Side-chain changes in a minibinder against a bacterial biotin/lipoyl attachment domain

The starting design is a helical minibinder of 68 residues, which lays its first helix across the strands and loops of a bacterial biotin/lipoyl attachment domain-containing protein. All structures here are computed, and every effect on binding is judged from those models rather than measured.

Target sequence: MTTEVNLPQFGMGMTEGTVLAWFKNEGDAVTEDEEIAEIEAEKTTVVVVAPATGLLSKILVQPEETVPVFTALALIEGD

Starting design: SLSLEEQSRRAAFRNIVRFARKEYRENGTFDPEDFKNSPAGKLFDYYFDEFIQDEELLRRLREKVKAA

Here is the predicted structure of the unmutated complex.
């Protein structure tokens, strides 16, 4: 099963975010709720967590890229 | 199988704990009202009020802050 890691929307004023860094690489195992990336939103640095346990199979958004909220940042392959 | 809203809620809680721990480390306490008025608190406006108005969630937040 493929699960998208989507850019969260934390508040009404947040429309986009910029990936600052990934803490994981493609091919790494990740666990649900594990911190996997750091982003900047509204001049605040926050983290994105894994929504599921599995293999981080693809990173779709690279550091320094800015994307709208809910954009798929990465894919996790479970099961 | 988490909805986008549920994913956002979980990520928000993790981040709020991170900021609250920082505030606790710097000030010796965590005051929800001070956090609410901070830049970080304003970013999480969908979720912070929910977490502090739910007695169980607020208790969980305070415990995680102290455990750091």
């Amino acid at each position: 099963m493929t699960t998208e890691v989507n850019l969260p929307q934390f508040g009404m004023g947040m429309t986009e975010g910029t990936v600052l860094a990934w803490f994981k690489n493609e091919g790494d195992a990740v666990t649900e709720d594990e911190e996997i990336a750091e982003i900047e939103a509204e001049k605040t640095t926050v983290v994105v967590v894994a929504p599921a346990t599995g293999l981080l199979s693809k990173i779709l958004v690279q550091p320094e890229e800015t994307v709208p909220v809910f954009t798929a940042l990465a894919l996790i392959e479970g099961d | 199988s988490l909805s986008l809203e549920e994913q956002s809620r979980r990520a928000a809680f993790r981040n709020i704990v991170r900021f609250a721990r920082k505030e606790y480390r710097e000030n010796g306490t965590f005051d929800p009202e001070d956090f609410k008025n901070s830049p970080a608190g304003k970013l999480f406006d969908y979720y912070f009020d929910e977490f502090i108005q739910d007695e169980e969630l607020l208790r969980r937040l305070r415990e995680k802050v102290k455990a750091a």

Along that helix, Arg10, Arg14 and Arg18 form salt bridges with an acidic patch on the target, comprising Glu32, Asp33 and Glu35. The binder's Asn15 hydrogen-bonds to the backbone of target Val47, and its Phe19 rests on target Thr44 and Val46. Binder residues 43 to 47, in the third helix and the following loop, meet the target loop around Phe10, whose ring also touches the binder's Ala11 and Ala12. Each variant is made from the best design so far, called the current lead.

L4P, compared with the starting design, is predicted to enhance affinity for the target. Near the beginning of the first helix, proline covers the target's Asn6 and Phe70 as leucine did, and the binder's Gln7 now also lies against Asn6. Proline restricts the backbone and is well tolerated in a helix's first turn, so it may steady this end of the interface. This variant becomes the current lead.

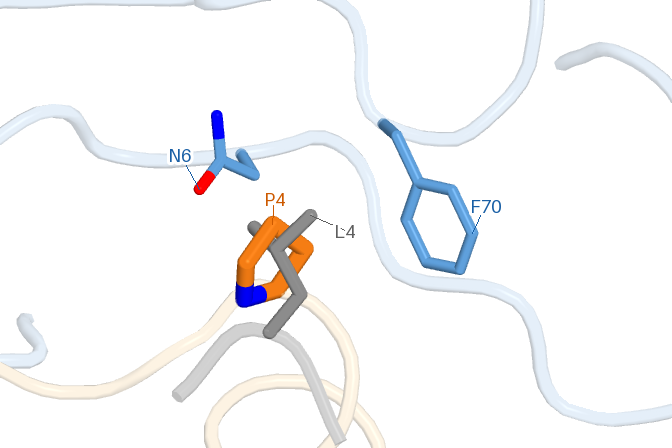
L4P beside target Asn6 and Phe70, with the old side chain in gray, the new one in orange and target residues in blue. In every panel, a dashed line is a polar contact in that particular model; a bond that most other predictions lack is treated as absent in the text.

D45G reads, in the models, as a loss for binding. The binder's loop residue Asp45 touches target Gly11 and hydrogen-bonds to the backbone of Met12, whereas glycine makes no lasting contact. Nearby, binder Leu43 loses its backbone hydrogen bond to target Gly11, suggesting that the two loops fit less closely. Aspartate is retained.

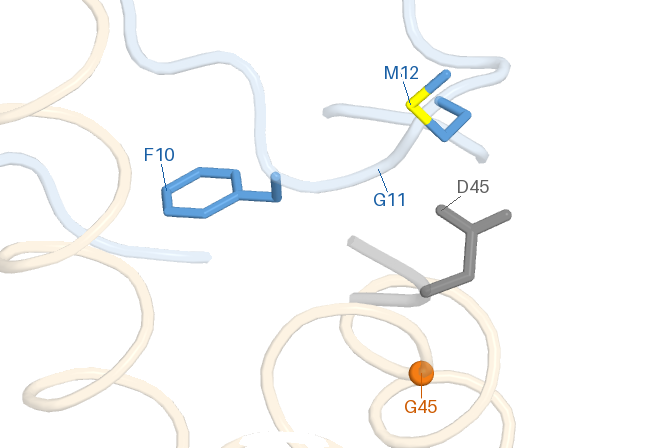
D45G with target Phe10, Gly11 and Met12.

Against the target, L2R makes for an essentially unchanged binder in the prediction. Arginine, in the binder's N-terminal loop, keeps leucine's contact with target Pro51 and adds a salt bridge to Glu32. Exposed ion pairs compete with water and often yield little, which may apply here. The mutation is not adopted.

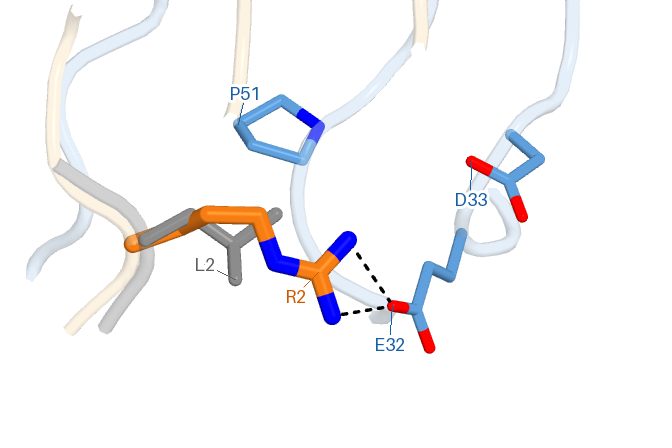
L2R with target Glu32, Asp33 and Pro51.

The F13W variant is predicted to bind the target better. Neither aromatic residue, at this position in the first helix, makes steady contact with the target, although the binder's Glu5 newly reaches target Phe70. The larger ring may alter how the helix is supported within the binder, but the contacts do not establish a cause. Trp13 joins the current lead.

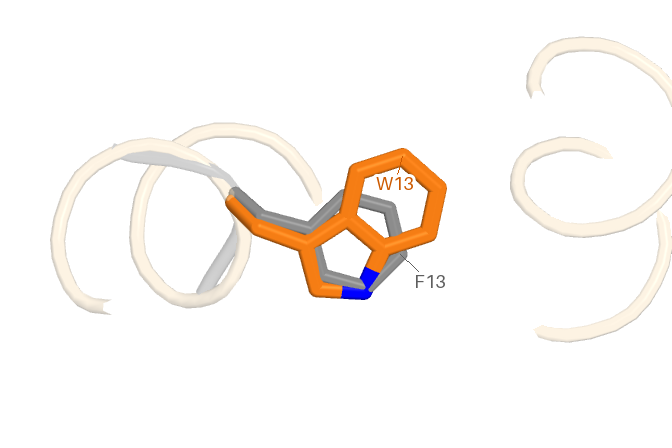
F13W, with no target residue close enough to be drawn.

With A11Q+F44L, predicted binding goes down. Glutamine keeps alanine's contacts with target Pro8 and Phe10, extends to Val48 and Val49, and hydrogen-bonds to the Val49 backbone. Leucine, in the third helix, still meets target Phe10. However, the binder's Leu2, Arg14 and Arg18 give up contacts with target Pro51, Asp33 and Glu35, respectively. A longer side chain may displace the first helix, or the missing aromatic ring may matter; the variant cannot separate these explanations and is set aside.

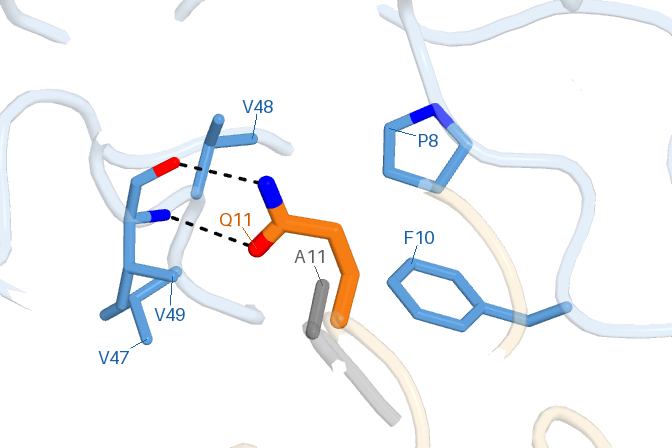
A11Q with target Pro8, Phe10, Val47, Val48 and Val49.

Relative to the current lead, K42Q+Y47L gives a far poorer predicted binder. Position 42, in the third helix, has no steady target contact with either residue. In the loop, Tyr47 lies against target Phe10, which leucine only grazes. Binder Phe19 also leaves target Thr44 and Val46, and the backbone bond from binder Leu43 to target Gly11 disappears. Loss of aromatic packing is a plausible cause, though K42Q may contribute. Neither mutation is kept.

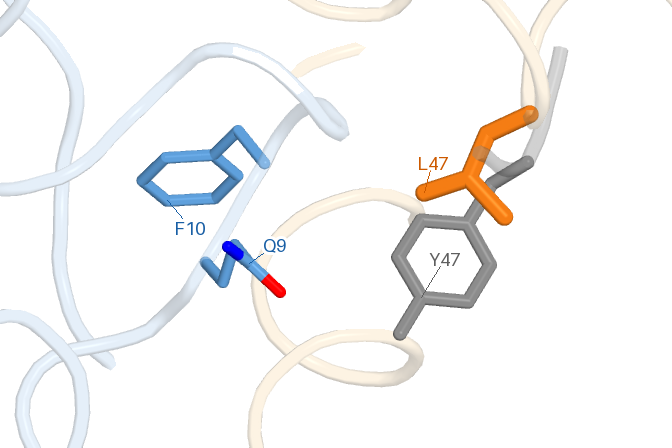
Y47L with target Gln9 and Phe10.

D45G, now made in the lead containing Trp13, is predicted to preserve affinity. Glycine again lacks aspartate's contacts with target Gly11 and Met12, but it keeps a backbone hydrogen bond to Phe10 that position 45 makes in this lead. The bond between binder Leu43 and target Gly11 also survives. The contrast with the earlier result suggests that backbone pairing matters more than the aspartate side chain itself. The lead keeps Asp45.

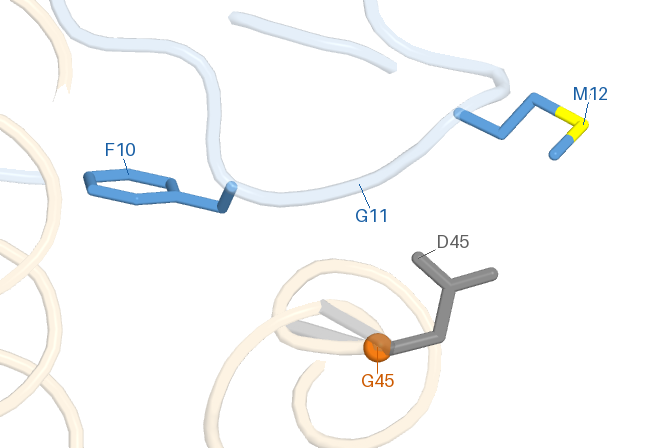
D45G with target Phe10, Gly11 and Met12.

K22E appears to be of no consequence for predicted binding. Neither lysine nor glutamate at this first-helix position engages the target, which probably explains why reversing the charge is tolerated. The current lead stands.

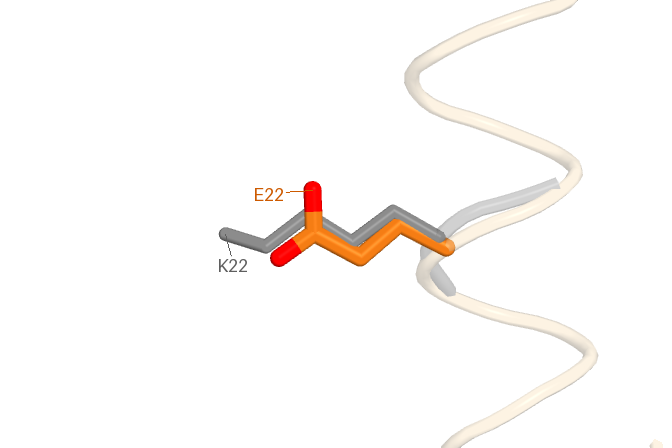
K22E, which has no target residue near enough to show.

Against the target, K36A makes for a worse binder in the models. Position 36 lies in the second helix and has no stable target contact before or after mutation, so the contacts leave this result unexplained. Lys36 stays.

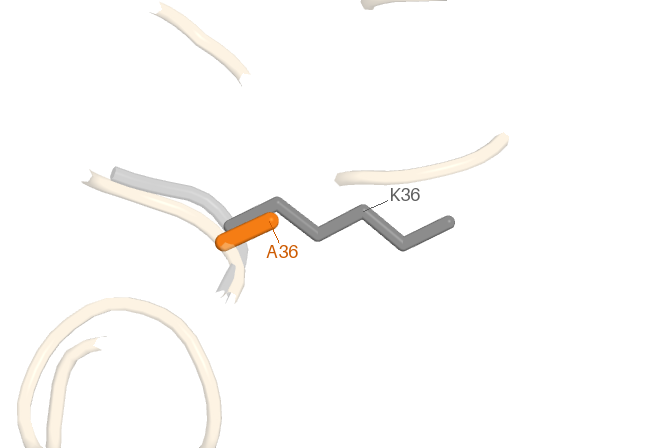
K36A, with no target residue within drawing distance.

The R14Y+E55P variant is expected to bind the target better. In the first helix, Arg14 forms a salt bridge with target Glu35 and a hydrogen bond to the Asp33 backbone. Tyrosine gives up both, but hydrogen-bonds to Glu35, keeps the packing against Glu35 and Val49, and adds Val47. A ring bearing a hydroxyl seems well suited to a surface where valines adjoin a carboxylate. Position 55, in the fifth helix, is away from the target as either residue, yet an indirect contribution cannot be excluded. Both mutations are carried forward.

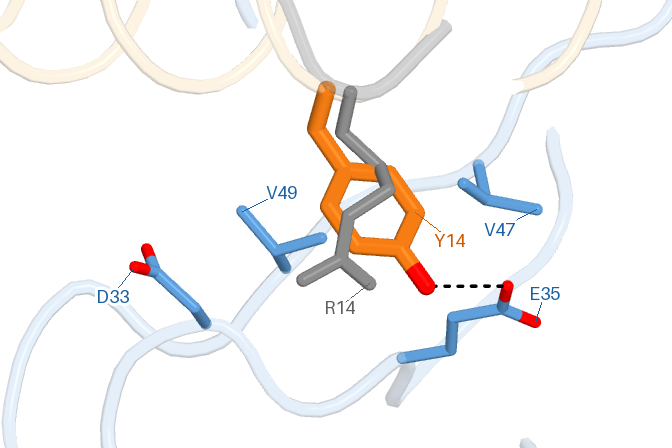
R14Y with target Asp33, Glu35, Val47 and Val49.

With A11M+A12R, computed affinity falls. Both alanines face target Phe10 from the first helix. Methionine reaches further, to target Val48 and Val49, and arginine adds a hydrogen bond to the Gln9 backbone. Meanwhile, binder Leu43 loses its bond to target Gly11 and its contact with Met14, and binder Leu2 leaves Pro51. As with Gln11, added bulk may gain local contacts while disturbing the wider fit, although neither mutation is tested alone. The alanines remain.

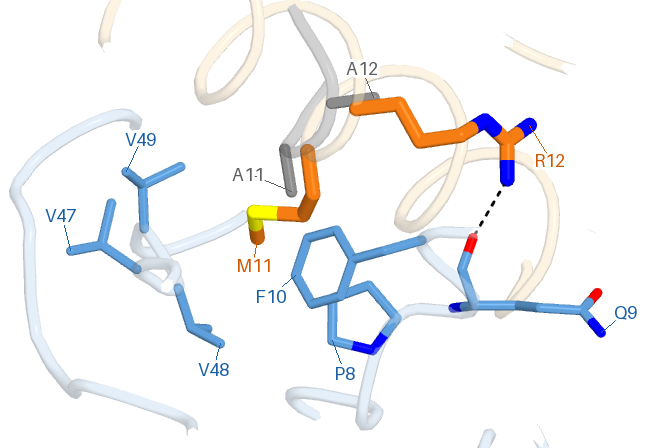
A11M+A12R with target Pro8, Gln9, Phe10, Val47, Val48 and Val49.

Relative to the current lead, D45M yields a poorer predicted binder. Methionine retains none of aspartate's contacts with target Phe10, Gly11 and Met12, and binder Leu43 again parts from Gly11 and Met14. Across the variants at position 45, predicted binding thus falls when the backbone pairing breaks and holds when it persists, suggesting that aspartate helps to shape the loop. Methionine is rejected.

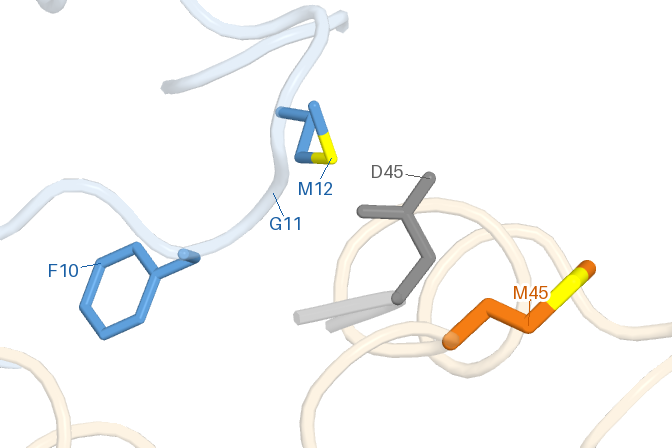
D45M with target Phe10, Gly11 and Met12.

S8D, compared with the current lead, is predicted to reduce affinity. Like serine, aspartate at this first-helix position touches target Pro8 and hydrogen-bonds to the Gln9 backbone. However, binder Pro4 lifts away from target Asn6 and Phe70, and binder Leu2 from Pro51. The larger, charged group may be hard to accommodate so near the target, shifting the end of the helix. Ser8 is retained.

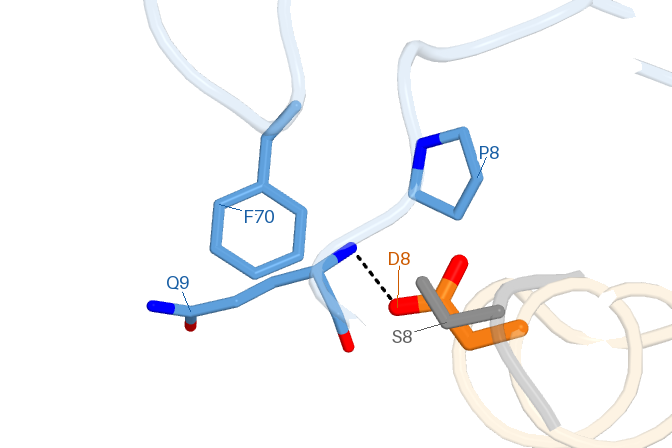
S8D with target Pro8, Gln9 and Phe70.

P4H+S8L amounts to a large loss for predicted binding. Histidine still meets target Asn6 and Phe70, while leucine touches Pro8 but cannot replace serine's hydrogen bond to Gln9. The binder's Gln7 separates from target Asn6, and its Ala11 from Pro8. Removing proline's constraint and enlarging position 8 could each unsettle the helix, and their shares are unknown. The variant is discarded.

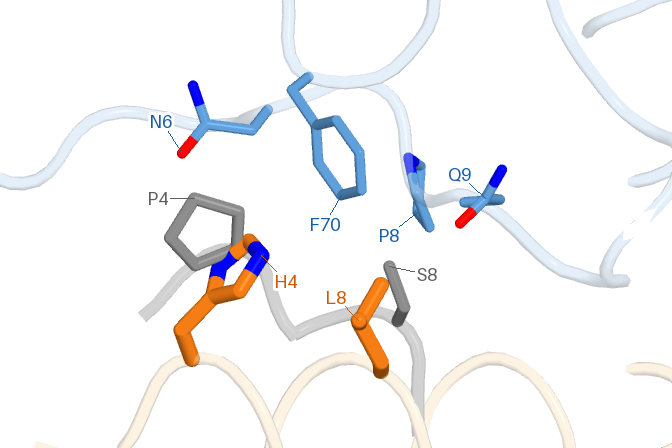
P4H+S8L with target Asn6, Pro8, Gln9 and Phe70.

Against the target, P4L+R18Y makes for a much worse modelled binder. Leucine keeps proline's contacts with target Asn6 and Phe70, though binder Gln7 no longer packs against Asn6. Further along the helix, Arg18 pairs with target Glu35 and rests on Val47, whereas tyrosine finds no steady partner. The lost salt bridge is a likely contributor, but this variant alone cannot apportion the effect. The current lead is unchanged.

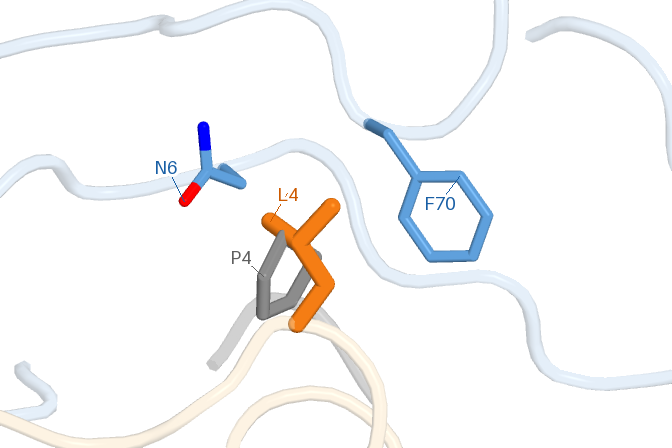
P4L with target Asn6 and Phe70.

The P4V variant is predicted to bind the target worse. Valine touches the same target residues, Asn6 and Phe70, yet the distant backbone bonds from binder Leu43 and Asp45 to target Gly11 and Phe10 are lost. Proline's advantage therefore seems to lie in backbone geometry rather than in nonpolar contact alone, and it is kept.

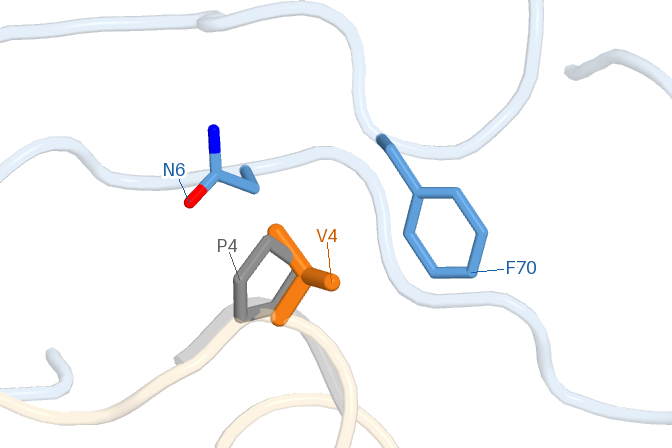
P4V with target Asn6 and Phe70.

With P4L alone, predicted binding goes down. The contacts with target Asn6 and Phe70 persist, but binder Gln7 loses its packing on Asn6, reversing the gain seen with L4P, and binder Asp45 loses its bond to Phe10. The decline is smaller than for P4L+R18Y, which implies that replacing Arg18 carries a cost of its own. Pro4 remains.

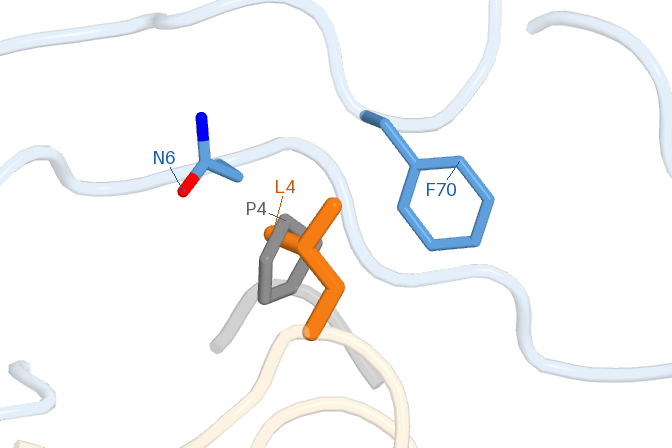
P4L with target Asn6 and Phe70.

The best design overall carries L4P+F13W+R14Y+E55P. It is predicted to bind far better than the starting design, and its interface is modelled with confidence.

Final design: SLSPEEQSRRAAWYNIVRFARKEYRENGTFDPEDFKNSPAGKLFDYYFDEFIQDPELLRRLREKVKAA

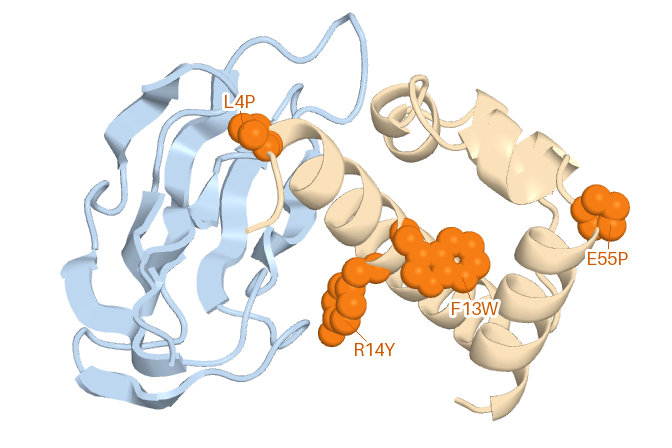
The final complex, with the target in pale blue, the binder in pale orange and the side chains that differ from the start as orange spheres.

Taken together, the predictions favor a binder that surrounds target Phe10 and pairs with the backbone of its loop. In this design, that means small side chains at positions 11 and 12, Leu43, aromatic residues at 44, 46 and 47, and preferably aspartate at 45. The start of the first helix does best with proline at 4, against target Asn6 and Phe70, and with a small, uncharged hydrogen-bonding residue at 8. The target's acidic patch is met by Arg10 and Arg18, with tyrosine at 14 spanning Glu35 and the adjacent valines, while the binder's Asn15 and Phe19 hold the strand containing Val46. Away from the interface, the models prefer Trp13 and Lys36 for reasons that remain unclear, and Pro55 is supported only in combination with Tyr14.

The changes to avoid, on these predictions, are replacing Pro4 or Arg18, enlarging positions 8, 11 or 12, removing rings beside target Phe10, and disrupting the backbone pairing between the loops, though several of these rest on paired mutations. An added contact is not in itself a predicted gain, particularly when established contacts elsewhere are lost with it.